# Substitutions in a minibinder for CheY

The target is chemotaxis protein CheY from Campylobacterales, possibly a single domain of it: MKKLKKLIVLYVEDEEKIIEKYAYFLKEYCHTVHVARDGEEAYALYKEHKPHLIVMDLLIPKLNGVGLAKKIRAENDAVAMIALTAYSDREILLNVVDLNFSSYLIKPVGRANLIQALVKVSNKIYDGRNIYLPHDCIWDTKSQTLFCNDVAINLTKRELKFFELLVQRGGIPCNDAEILFHVWEDEEDKSITNASIRTLVKNLRKKIPKNLIKNQYGVGYKIDL

Starting binder: GYGPPEANAALRARVDQLLVKFSDDPEVADLLDRVADAESQEEFFRTMDALYPASQRWHARNQ

In silico complex, binder last:
Amino acid sequence: MKKLKKLIVLYVEDEEKIIEKYAYFLKEYCHTVHVARDGEEAYALYKEHKPHLIVMDLLIPKLNGVGLAKKIRAENDAVAMIALTAYSDREILLNVVDLNFSSYLIKPVGRANLIQALVKVSNKIYDGRNIYLPHDCIWDTKSQTLFCNDVAINLTKRELKFFELLVQRGGIPCNDAEILFHVWEDEEDKSITNASIRTLVKNLRKKIPKNLIKNQYGVGYKIDL
Amino acid sequence: GYGPPEANAALRARVDQLLVKFSDDPEVADLLDRVADAESQEEFFRTMDALYPASQRWHARNQ
């Protein structure tokens, strides 16, 4: 339940009475809920807000839920997606089976079932001690050790601080000023610059899977959680 | 199948497309065939409840 308060959710539904009911419910449990009423709006909000979870009705106007999911998966294999469907829509569920949805829910969606799905997604992101990362990587928050493909990665002091910052941000990009402040906070030498960040990232990328650390152009560095 | 013949044919056609993608995973392939051959709504969705986690495990291995 506390992990739900960290979730940024995009809720995609076109029917206003349904939106009023479930958006209010989601906002009670989650950190932030963005609501989209069609697939084009949903894609724009997804790009703008970078949600942890998308809860989508598969039958929505303009860009439908299958099209939306395909478009998102063409660029992001990490964001969690939950499909909302009806018993009569069995074929549309097959159209998204290969798109890596976390689960599906049959409408009308009970509150208990929705909470269970949210908790399941949250638990995958936040495992209490271990944080499960893309590319078969695991961050052990207690020992502050990174494992990739079951091998412990030897991080320097600055690499460790940097990685810890990215994990703490939960997928929200860190800009250069934040990185300089956190990673070099104990450094007395005023010669540390933005170039130091690029060198740090270059060296770290030699040790970890490609694309684990992503650069969001004009914003900063992140790990997709 | 438990629906109209045209719907069952469309379902089988979609399953056959998915079987190409998941051909290296016997568990997913078996579940896909069982979805196509389901004789009731209950059987279909019970099988889907197993299929979605299996497909997720496939995706995790193939990233």

All structures here are computer-generated, and the effects on binding are predicted from them rather than measured.

## Helices 1 and 3 against the target

Is the binder's L11Q mutant better, worse or a tie?

Prediction: A tie. In helix 1, leucine lies against target R90 and L94. Glutamine keeps only L94, but binder R14 and V15 gain contacts there, which may compensate. The starting design stays.

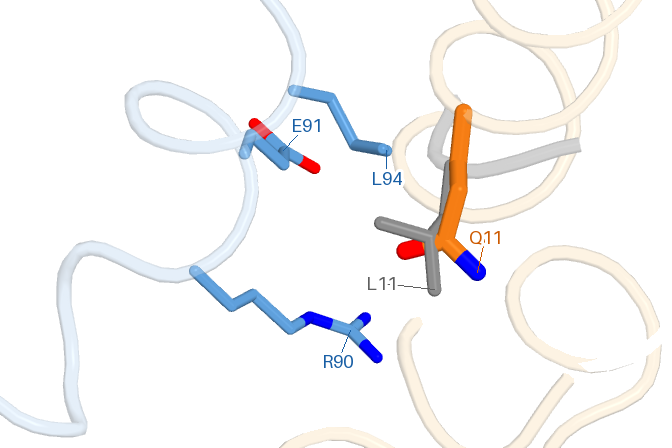
L11Q, with the old side chain gray, the new one orange, and target R90, E91 and L94 blue. Dashes in these pictures mark polar contacts in a single prediction; a bond that most other predictions lack is treated as absent in the text.

Do R14Y and L51F together compromise binding?

Prediction: Yes, severely. Binder R14 hydrogen-bonds to target N95 and forms a salt bridge with D98, while binder L51, in helix 3, meets target V97. The mutant cannot be placed reliably, so its contacts are unknown, and neither substitution can be blamed alone.

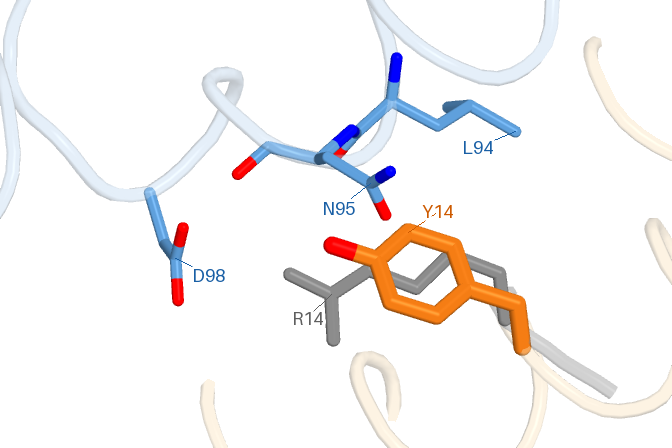
R14Y, overlaid on the earlier pose, with target L94, N95 and D98.

Is L51E a help, a hindrance or neither?

Prediction: A major hindrance. Again no trustworthy binding arrangement emerges. Leucine rests on target V97, and a charged carboxylate is probably costly in that nonpolar spot.

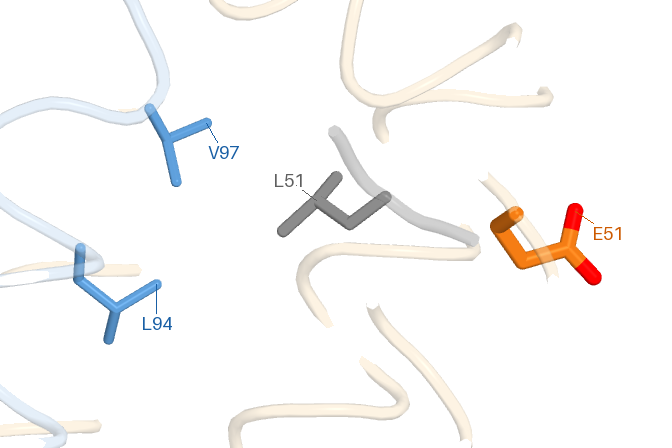
L51E, overlaid on the earlier pose, with target L94 and V97.

Is binding better after D49N, or not?

Prediction: Not better; about unchanged. The helix 3 aspartate hydrogen-bonds to target Y104, whereas asparagine makes no lasting contact. That bond may be dispensable, or offset by new packing against target L94 and V97.

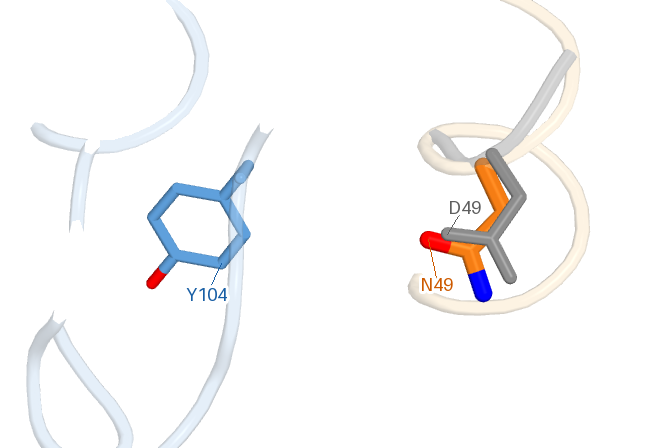
D49N with target Y104.

Does pairing R14Q with Q56E come out better, worse or tied?

Prediction: Tied. Binder Q14 loses the salt bridge to target D98, keeps a bond to N95 and adds E91. In helix 3, E56 exchanges contact with target F101 for a hydrogen bond to S102 and a salt bridge with K124. These trades may cancel out, and neither substitution is kept.

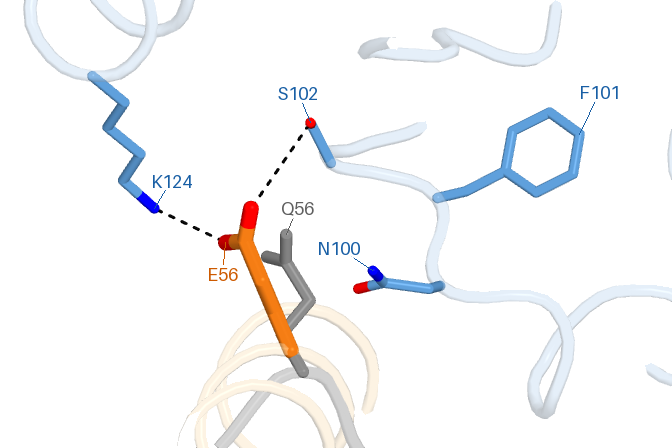
Q56E with target N100, F101, S102 and K124.

## Helices 2 and 3, around the interface edge

Does P53V compromise binding?

Prediction: No, it strengthens it, giving the best design so far. Neither residue steadily touches the target, so direct contacts do not explain the gain. Proline lacks the backbone NH that helices use for hydrogen bonding, so replacing it may steady helix 3. Nearby, binder Q56 gains a bond to the backbone of target S102.

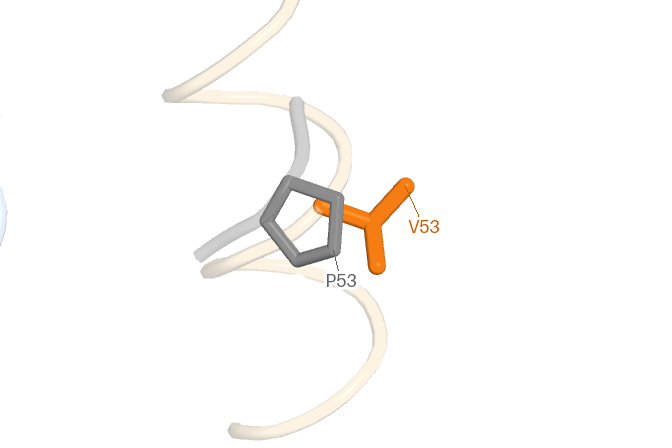
P53V, with no target residue near enough to draw.

What is the verdict on D33R plus H59Y: help, hindrance or neither?

Prediction: A help, and both are carried forward with P53V. In helix 3, histidine bonds to the backbone of target D98; the longer tyrosine reaches that of V97 too, while still leaning on N100. Binder position 33, in helix 2, has no lasting target contact either way, but the pairing leaves each substitution's share unknown.

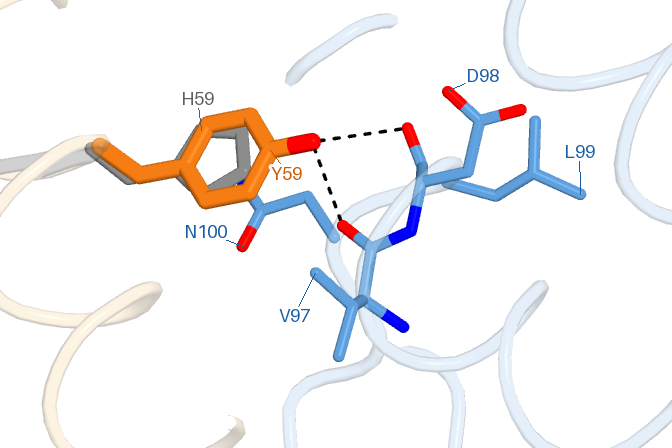
H59Y, with the old binder overlaid on the new pose, beside target V97, D98, L99 and N100.

Does A29V improve binding, or not?

Prediction: No, it matches the best design so far and is not kept. Neither alanine nor valine engages the target from this helix 2 position, which probably explains the tolerance.

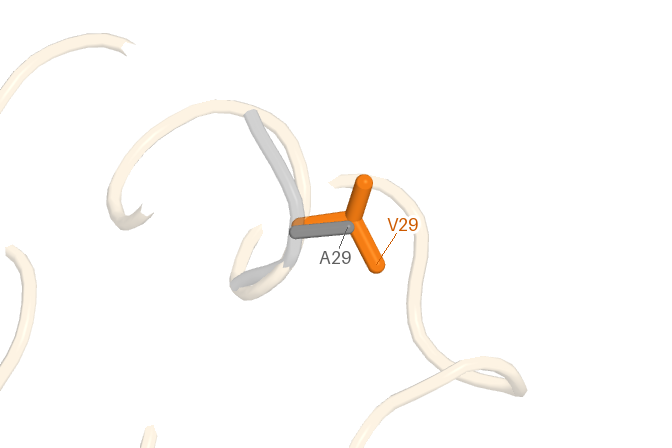
A29V, with no target residue in drawing range.

## Helix 1's contact patch and neighbouring helix 2

How does L11S rate: better, worse or a tie?

Prediction: Worse. Leucine spans target R90 and L94, whereas serine only grazes them and is probably too short to fill the space. Binder K21 also loses its salt bridge with target D98.

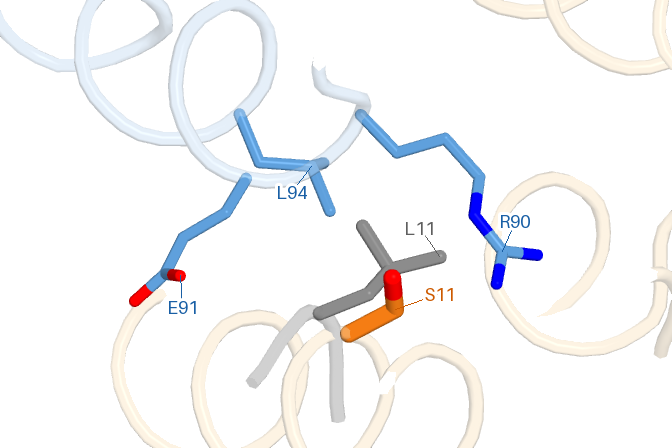
L11S with target R90, E91 and L94.

Is binding compromised by L31Y?

Prediction: No, it remains about the same. Neither leucine nor the larger tyrosine makes persistent target contact from helix 2, and leucine stays.

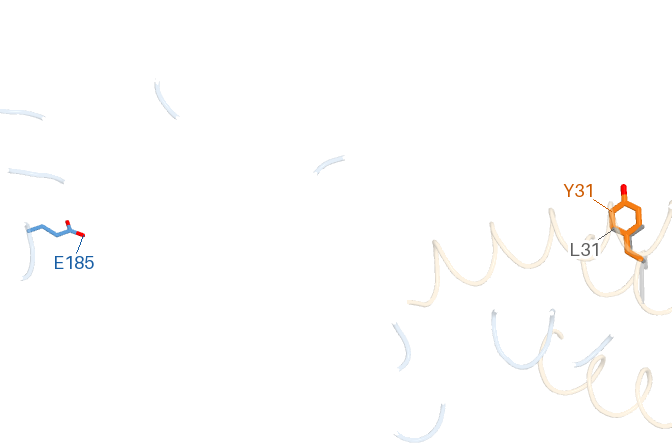
L31Y with target E185.

## The binding face of helix 3

Does Y52L help binding, hinder it or do neither?

Prediction: It helps, and joins the best design so far. Tyrosine at this stage touches target V96 and Y104 and hydrogen-bonds to the backbone of F101, S102 and S103. Leucine gives up those bonds and nestles against V96, S103 and Y104. Binder F45 and M48 also gain packing with target Y104, suggesting that a closer nonpolar fit outweighs the lost bonds.

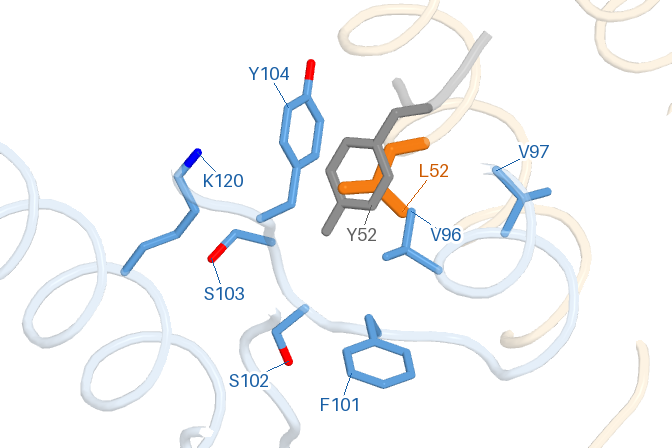
Y52L with target residues including V96, F101, S102, S103 and Y104.

Is binding any better with L51V?

Prediction: Essentially unchanged, so leucine stays. Valine covers target V97 as leucine does. Set beside L51E, this suggests that a smaller side chain is acceptable here if it is nonpolar.

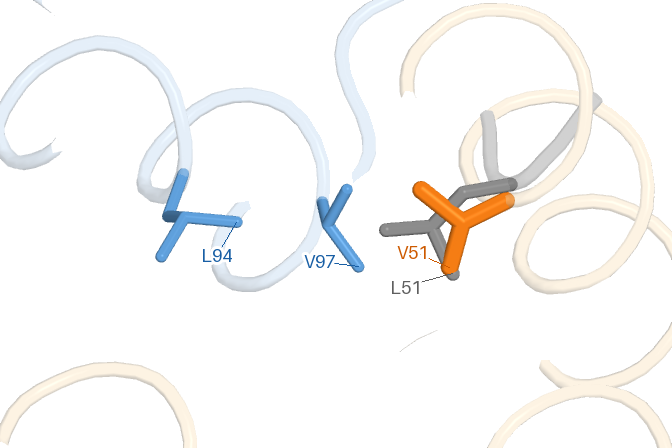
L51V with target L94 and V97.

Which describes the Y59N mutant: better, worse or tied?

Prediction: Worse. Asparagine still touches target N100 and adds a hydrogen bond to it, but loses tyrosine's bonds to the V97 and D98 backbone, probably for lack of reach. Binder Q63 also parts from target D77.

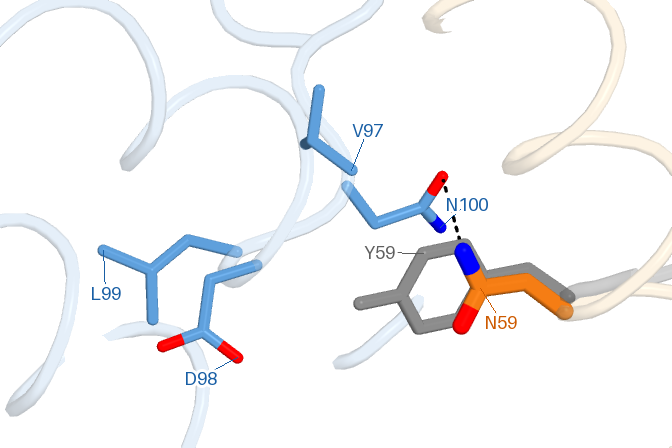
Y59N with target V97, D98, L99 and N100.

## The patch around target R90 and L94

Do L11F and S55P together compromise binding?

Prediction: Yes, greatly. Their own contacts do not show why: phenylalanine meets target R90 and L94 as leucine does, and proline, like serine, only brushes V97. Proline may distort helix 3, though the two substitutions' effects cannot be separated.

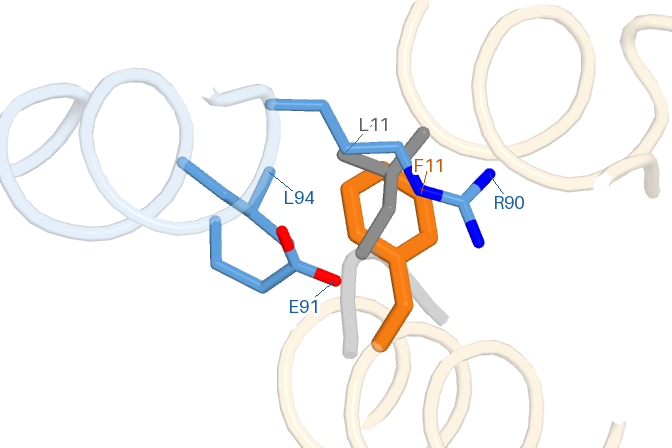
L11F with target R90, E91 and L94.

Is Y2E combined with L11P a help, a hindrance or neither?

Prediction: A hindrance. Binder Y2, in a loop, rests on target R90, while glutamate finds no stable partner. Proline keeps target R90 but swaps L94 for E91, and binder N8 loses its bond to target R90. Lost packing, a strained helix 1 or both could be responsible.

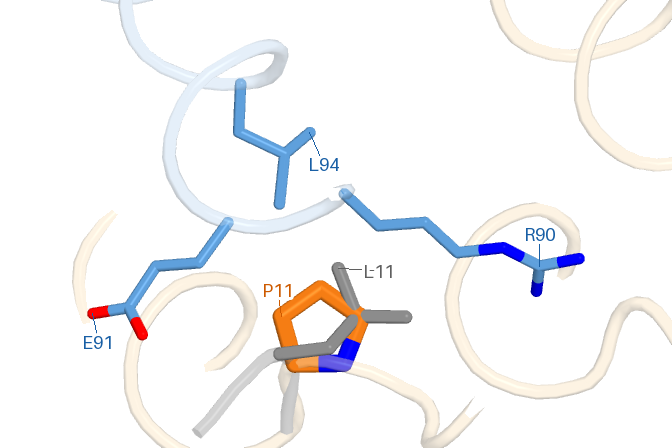
L11P with target R90, E91 and L94.

Is binding better after L11K, or not?

Prediction: No, it is worse. Lysine keeps target L94 and forms a salt bridge with E91, but the binder shifts, and its positions 2, 8 and 11 all lose contacts with target R90. The new charge pair apparently cannot repay that loss.

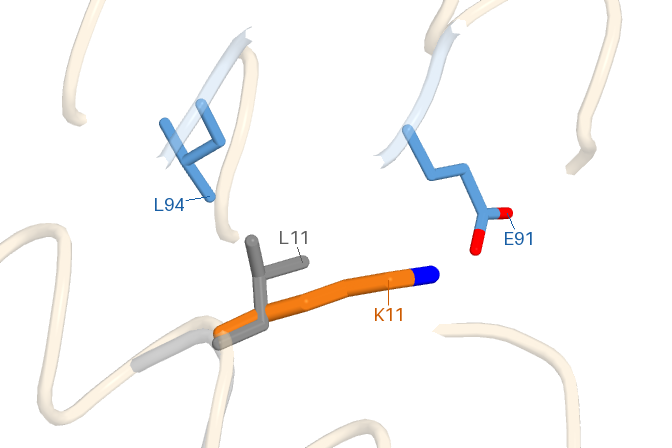
L11K, with the old binder overlaid on the new pose, beside target E91 and L94.

## The whole interface

The best design overall carries D33R, Y52L, P53V and H59Y. Its interface is modelled with confidence, and it is predicted to bind far better than the starting binder.

Final sequence: GYGPPEANAALRARVDQLLVKFSDDPEVADLLRRVADAESQEEFFRTMDALLVASQRWYARNQ

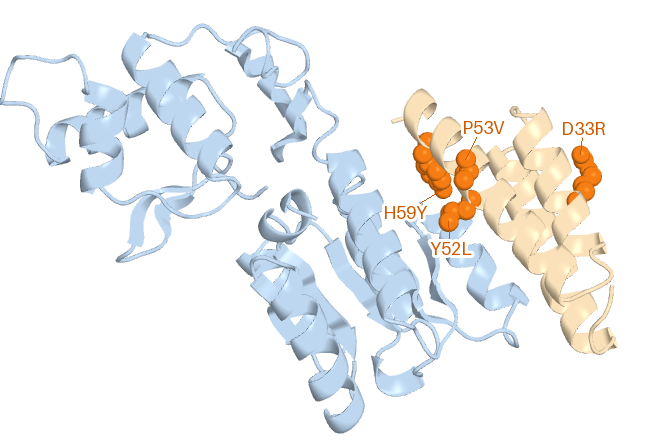
The final complex, with the target pale blue, the binder pale orange and the substituted side chains as orange spheres.

What does this target want from a binder?

The predictions favor a nonpolar core: binder L11 against target R90 and L94, binder F45 and M48 against target L93 and Y104, leucine or valine at binder position 51 against target V97, and leucine rather than tyrosine at binder position 52.

Around that core, they favor tyrosine over asparagine at binder position 59, reaching the backbone of target V97 and D98. Binder Y2 and N8 hold target R90, and binder R14 and K21 pair with target D98. Some polar exchanges are tolerated, namely L11Q, D49N, and R14Q with Q56E.

They disfavor glutamate at binder position 51, serine or lysine at 11, and R14Y combined with L51F. Proline in the contacting helices also looks best avoided, although only P53V tests that in isolation.